How does a binder grip a surface that mixes greasy side chains, charged groups and exposed backbone? It has to cover the hydrocarbon without leaving polar groups stripped of water and short of partners. Here the surface belongs to a NUDIX hydrolase from Burkholderiaceae, and the binder is a nanobody.

Target sequence: MRERATVLLVRRQSVLLVRERGGPWLLPGTTVEYDELTIVAAIRALHEDTGVAASAVAFLFEQVSAHHLHHVFRIAIPDDVHPRPSAGGRLHELLWVDASQLAQVSATPGTRAILHRAMGGVHESSRSSWNHDAAGPGAAAGIGRRWR

Starting nanobody: QVQLQESGGGLVQPGGSLRLSCAASGFTVSTAIMGWFRQAPGKEREFVAASSRRDGSTNYADSVKGRFTISTDNAKNTVYLQMNSLNSGDTAVYYCAAIRQIGQTGPTGYYYVYWGQGTQVTVSS

The predicted pose of the binder on its target:
Amino acid sequence: MRERATVLLVRRQSVLLVRERGGPWLLPGTTVEYDELTIVAAIRALHEDTGVAASAVAFLFEQVSAHHLHHVFRIAIPDDVHPRPSAGGRLHELLWVDASQLAQVSATPGTRAILHRAMGGVHESSRSSWNHDAAGPGAAAGIGRRWR
Amino acid sequence: QVQLQESGGGLVQPGGSLRLSCAASGFTVSTAIMGWFRQAPGKEREFVAASSRRDGSTNYADSVKGRFTISTDNAKNTVYLQMNSLNSGDTAVYYCAAIRQIGQTGPTGYYYVYWGQGTQVTVSS
């Protein structure tokens, strides 16, 4: 199964979605390279795709999809940091989405599942804000995975 | 307070070598993931190399693999980037980064990413 570092880039109560021209919205991310630590992959993807230099990173959880194991990380940024598509990248558009707007956004099923889980879902009594401290059972996978 | 100070940058001819240093204070480098990133003019900051505190493993960007080596001197609390066979594509400001866990021990919890101020490497063509 391919591994992906998937980023919830959060500003206030909004998360950043990205897309290629004509594509569905998805969370920023990239394939974890062979022998790469997943947290390094998350920082790398964010910098290369959006120009954002991460300052604080939290591992949230692992999420399996049909073809990927997602290592999901939350990254918060100050209000004066402005993500942008890189000139040579495949991303065309960026969109800030808050919890109340998710139903109106055409996102991939994997992105919807991750967002639903990260917000605590409609079935939880917790705050309707992004989960800041979910330390899941992926402790070894949360930092990275190496060949044995 | 956490500080990272890079040094060792400069002007070098193609095919040459440089060694960058990143002196750390306010934490012990062996307790963090230490890495190097670089930013060429007009480009986004890109990953170069990292060393994991967990098992001492290293990883490199494809563009530098086989030419660059990250290493650590724990006695000096310093991380190095040995850069060999330099070419014009390596011209950039090089930043040291430290990824440090706060709170709970282990890989769960929050990590702060600390950045140095950068050191310029120029490979003259």

Numbering is sequential along each chain, not an antibody scheme. All structures, and all verdicts on whether binding rises, falls or holds, are computed rather than measured. Each trial alters the working design, the best nanobody so far.

## Trial 1

What happens when Tyr111 in CDR3 changes to Val?

Result: The substitution is predicted to be neutral and is not kept. Packing on the target's Ile39 and Ile143 goes, but valine packs on target Val57 and keeps the backbone hydrogen bond to it. New contacts from binder Tyr110 in the shifted pose may compensate.

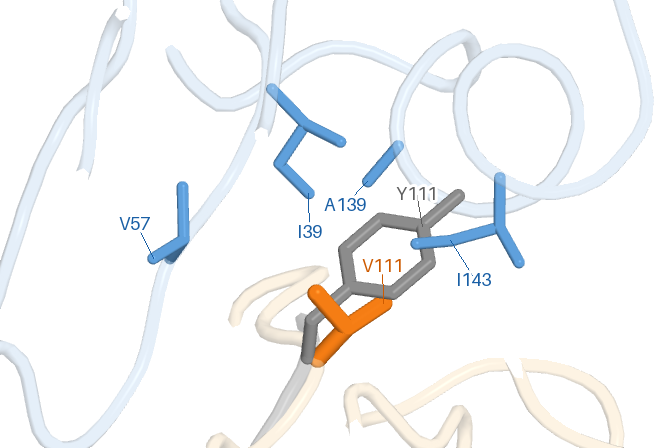
Tyr111 to Val near target Ile39, Val57 and Ile143, with the old side chain gray, the new one orange and target residues blue. Each close-up shows one of several predicted models, with close polar atoms joined by dashes; the text counts only contacts that most of the models share.

## Trial 2

How does Ile99 to Trp, also in CDR3, fare?

Result: The prediction is strongly deleterious. Isoleucine rests against the target's helical Ile39 and Ile43, whereas tryptophan yields no reliable complex. Its rigid double ring is probably too large.

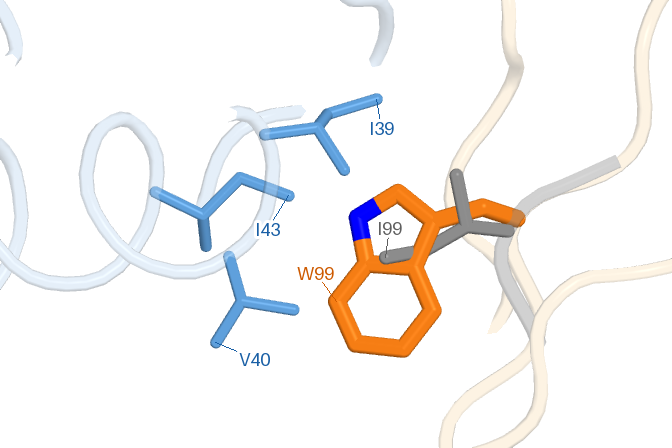
Ile99 to Trp near target Ile39, Val40 and Ile43.

## Trial 3

What follows from Gly109 to Glu in the same loop?

Result: This is predicted to be strongly beneficial and becomes the working design. Glycine only grazes the target's strand, while glutamate packs on target Phe59 and forms a backbone hydrogen bond with it. Replacing flexible glycine may steady the pairing, although binder Tyr111 loses target Ile143.

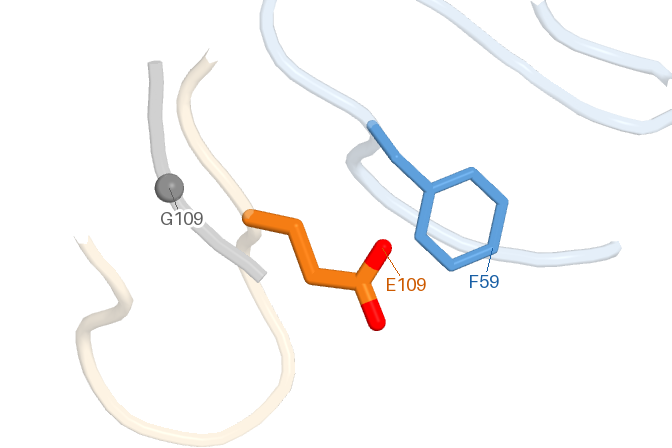
Gly109 to Glu beside target Phe59.

## Trial 4

What about Tyr111 to Pro?

Result: A strongly deleterious effect is predicted, with no dependable pose. Tyrosine packs on target Ile39 and pairs its backbone with target Val57. Proline lacks an amide hydrogen and constrains the chain, which likely disrupts that pairing.

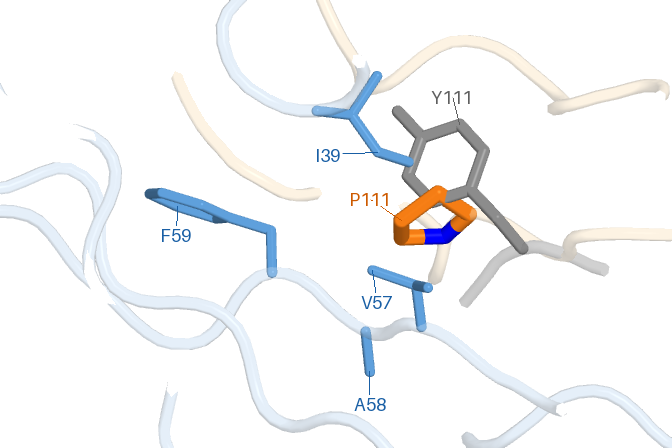
Tyr111 to Pro near target Ile39 and Val57.

## Trial 5

What comes of Ser52 to Asn in CDR2, together with Glu109 to Trp?

Result: The pair is predicted to be neutral and is set aside. Asparagine touches target Leu37 as serine does. Tryptophan loses the packing on target Phe59 but retains the backbone bond, suggesting that glutamate's charge is dispensable.

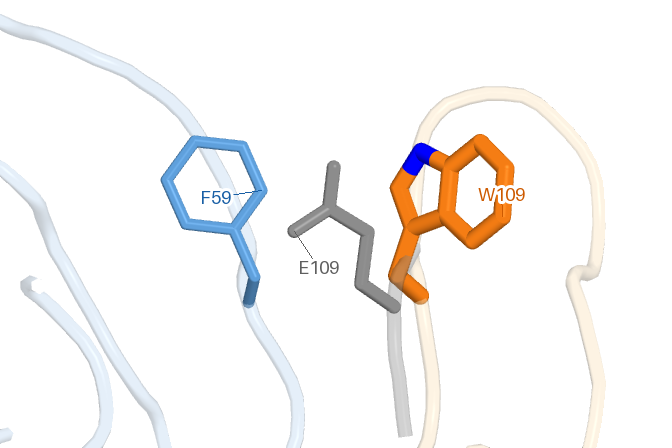
Glu109 to Trp beside target Phe59.

## Trial 6

Suppose CDR3 takes both Tyr111 to Asn and Val113 to Tyr?

Result: Together they are predicted to be strongly deleterious, and no convincing complex forms. The original residues pack on the target's Ile39 and Ile43 and bond to the backbone of its Val57 and Ser55. Added polarity at 111, bulk at 113, or both could be responsible.

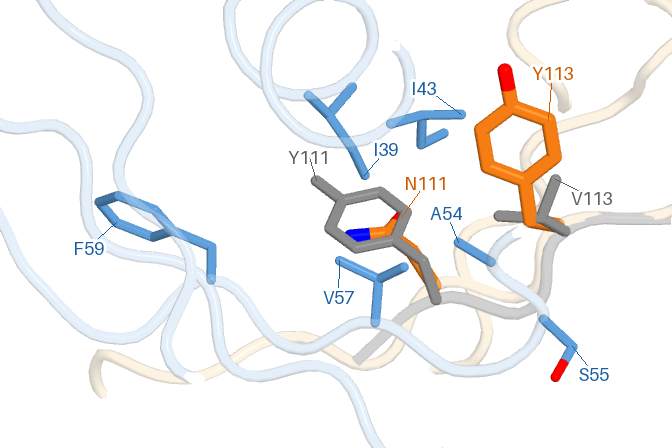
Tyr111 to Asn and Val113 to Tyr, laid onto the earlier pose, near target Ile39, Ile43, Ser55 and Val57.

## Trial 7

What does Tyr111 to His do?

Result: It is predicted to be strongly deleterious. Histidine preserves the contacts with target Ile39 and Val57, but the pose moves and binder Glu109 loses both its bond and its packing with target Phe59. The damage may therefore lie further along the loop.

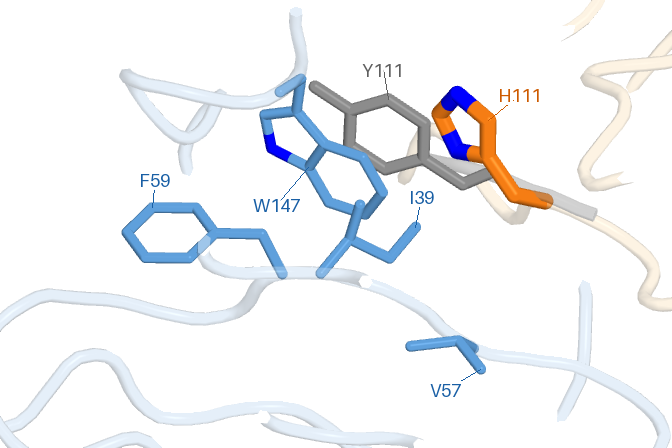
Tyr111 to His near target Ile39, Val57 and Phe59.

## Trial 8

How do Ile99 to Val and Glu109 to Phe fare together?

Result: The predicted effect is neutral, so neither is kept. The shorter valine still reaches target Ile39 but loses Ile43. Phenylalanine reproduces both of glutamate's contacts with target Phe59, again pointing to backbone over charge.

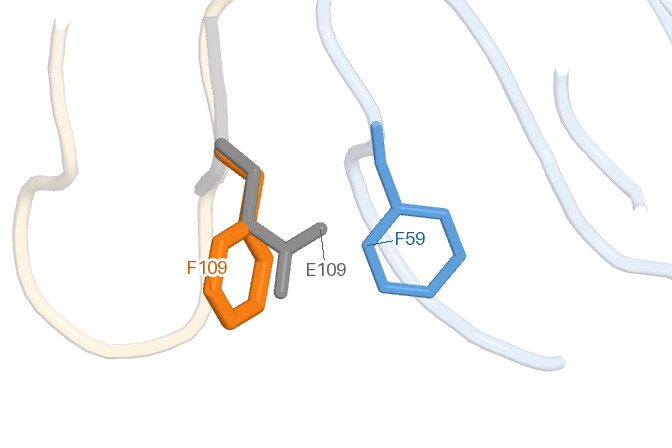
Glu109 to Phe beside target Phe59.

## Trial 9

What if Glu109 to Pro accompanies Tyr112 to Asp in CDR3?

Result: This combination is predicted to be deleterious. Proline keeps the packing and backbone bond with target Phe59, whereas aspartate gives up tyrosine's packing on target Ala56. That loss is a plausible cause, though neither substitution is tested alone.

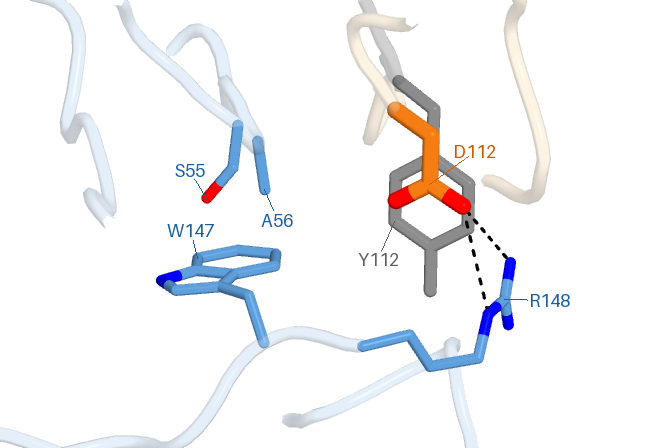
Tyr112 to Asp near target Ser55 and Ala56.

## Trial 10

Where do Pro107 to Tyr and Val113 to Thr, both in CDR3, lead?

Result: The outcome is predicted to be strongly deleterious, with no trustworthy pose. Proline only skims target Phe59 and Leu60, but may shape the loop. Threonine would put a hydroxyl where valine meets the target's nonpolar Ile43. Either could matter.

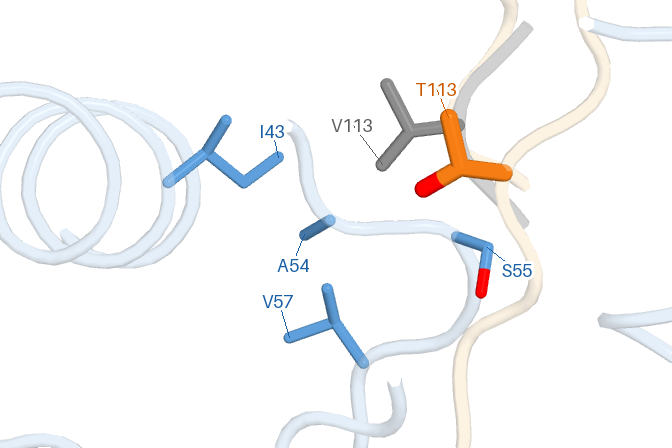
Val113 to Thr near target Ile43 and Ser55.

## Trial 11

What happens with Ile99 to Val plus Tyr110 to Phe in CDR3?

Result: These are predicted to be neutral and are not adopted. Valine again loses target Ile43, while phenylalanine packs on target Ala58 just as tyrosine does. The hydroxyl appears unnecessary here.

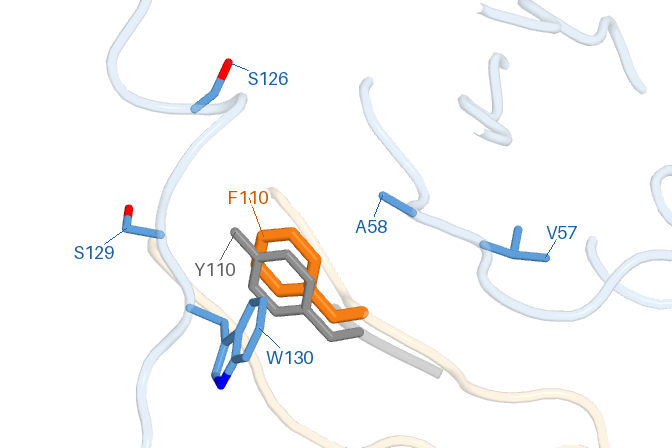
Tyr110 to Phe near target Val57 and Ala58, with the old binder laid onto the new pose.

## Trial 12

And Val113 to Met by itself?

Result: Methionine is predicted to be strongly deleterious, leaving no credible complex. Valine packs on target Ile43 and pairs with the backbone of target Ser55. Both side chains are nonpolar, so valine's short, branched, strand-favoring shape probably matters.

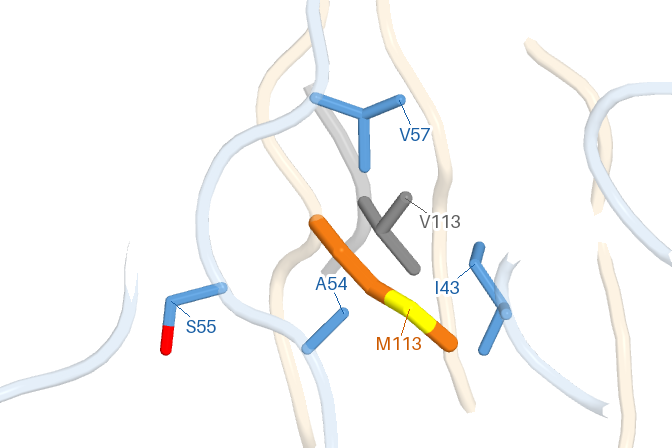
Val113 to Met near target Ile43 and Ser55.

## Trial 13

In CDR2, what do Ser57 to Arg and Asn59 to Gly bring?

Result: The pair is predicted to be beneficial and joins the working design. Arginine packs on target Trp147, where serine had no stable contact. Glycine surrenders asparagine's packing on target Asp35 and Glu36, but in the shifted pose binder Lys65 forms a salt bridge with Asp35. The credit cannot be divided.

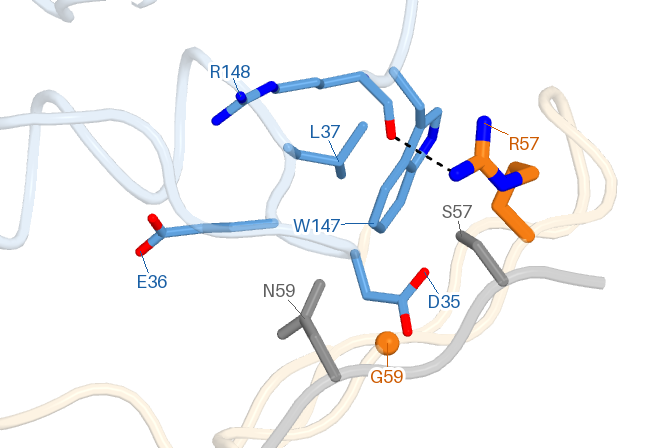
Ser57 to Arg and Asn59 to Gly near target Asp35, Glu36 and Trp147.

## Trial 14

How does Val113 to Asn fare?

Result: The prediction is strongly deleterious, and no reliable pose remains. Asparagine offers a polar amide to target Ile43 and favors strands less than valine, which may undermine both the packing and the backbone bond to target Ser55.

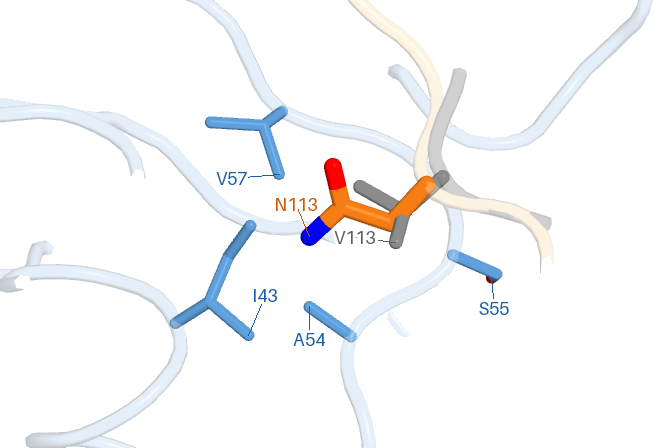
Val113 to Asn, laid onto the earlier pose, near target Ile43 and Ser55.

## Trial 15

What about Gly59 to Ser, with Thr105 to Gly in CDR3?

Result: A neutral effect is predicted, and the working design stands. Serine gains packing on target Glu36, while position 105 has no lasting contact either way. New packing on the target's Val40 and Arg44 may offset losing its Trp147 and the salt bridge to its Asp35.

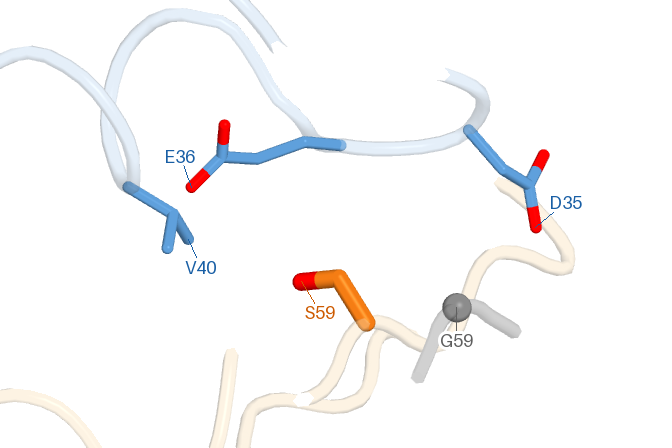
Gly59 to Ser near target Asp35, Glu36 and Val40.

## Trial 16

What does Gly103 to Leu in CDR3 do?

Result: Leucine is predicted to be neutral and is not retained. It packs on target Pro137, whereas glycine merely brushes the nearby chain. The binder also gains contacts with target Leu37 but loses Trp147 and the Asp35 salt bridge, apparently an even trade.

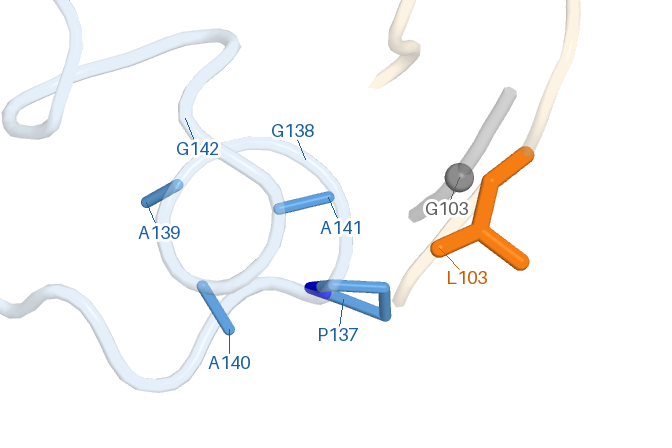
Gly103 to Leu near target Pro137 and Ala139.

## Trial 17

What if Gly59 to Asn, a reversion, comes with Gln101 to Arg in CDR3?

Result: The two are predicted to be beneficial and are carried forward. Asparagine packs on target Glu36, while arginine drops glutamine's contacts with target Gly142 and Ile143. The binder gains packing on the target's Leu37, Val40 and Arg44, losing Trp147 and the Asp35 salt bridge. Similar shifts were neutral before, so the contacts do not fully explain the gain.

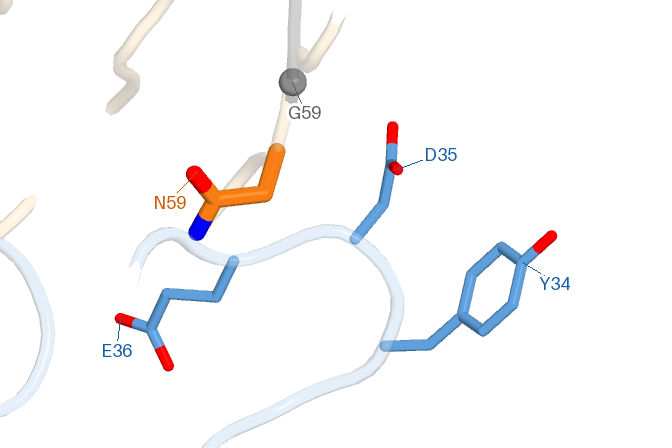
Gly59 to Asn near target Asp35 and Glu36.

## Trial 18

What follows from Thr58 to His in CDR2 and Pro107 to Glu?

Result: This pair is predicted to be neutral and is left out. Histidine loses threonine's backbone hydrogen bond to target Asp35, but binder Arg57 gains a salt bridge there, perhaps compensating. Glutamate, like proline, hardly contacts the target.

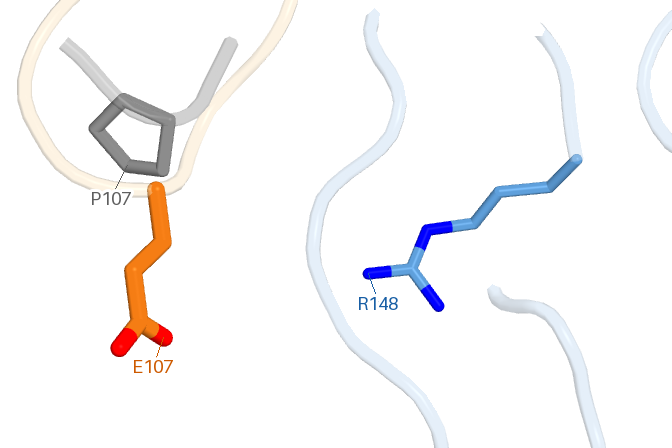
Pro107 to Glu near target Arg148.

## What the target wants

The best design comes from trial 17 and is predicted to bind far better than the start, with a confidently modelled interface. It carries Ser57 to Arg, Gln101 to Arg and Gly109 to Glu.

Final nanobody: QVQLQESGGGLVQPGGSLRLSCAASGFTVSTAIMGWFRQAPGKEREFVAASSRRDGRTNYADSVKGRFTISTDNAKNTVYLQMNSLNSGDTAVYYCAAIRRIGQTGPTEYYYVYWGQGTQVTVSS

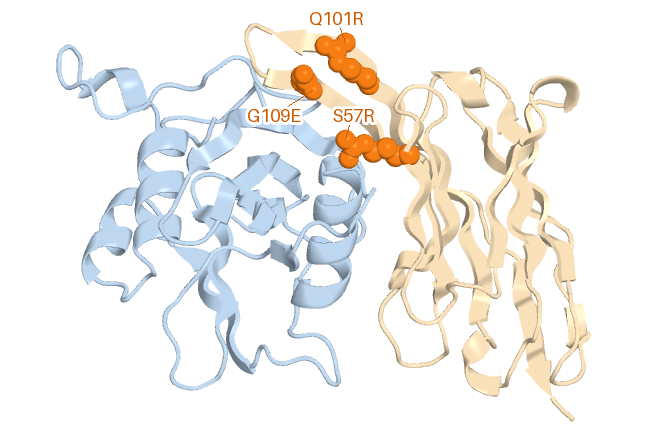
The final complex, with target pale blue, binder pale orange and side chains that differ from the start as orange spheres.

The predictions favor a CDR3 that lies along the target's strand, with binder positions 109, 111 and 113 bonding to the backbone of target Phe59, Val57 and Ser55. Position 109 does better with glutamate than glycine and accepts aromatic rings in paired substitutions. Position 111 favors tyrosine, with valine tolerated in the starting design, and 113 favors valine over everything tried. Position 110 accepts either tyrosine or phenylalanine, and 112 is probably best left as tyrosine.

Against the target's Ile39 and Ile43, the predictions favor isoleucine or valine at binder position 99. The untested framework residues Phe37, Phe47 and Trp115 cover more of that helix, while Arg57 and Asn59 in CDR2 meet the target's acidic loop. They disfavor tryptophan at 99, proline or histidine at 111, and longer or polar side chains at 113.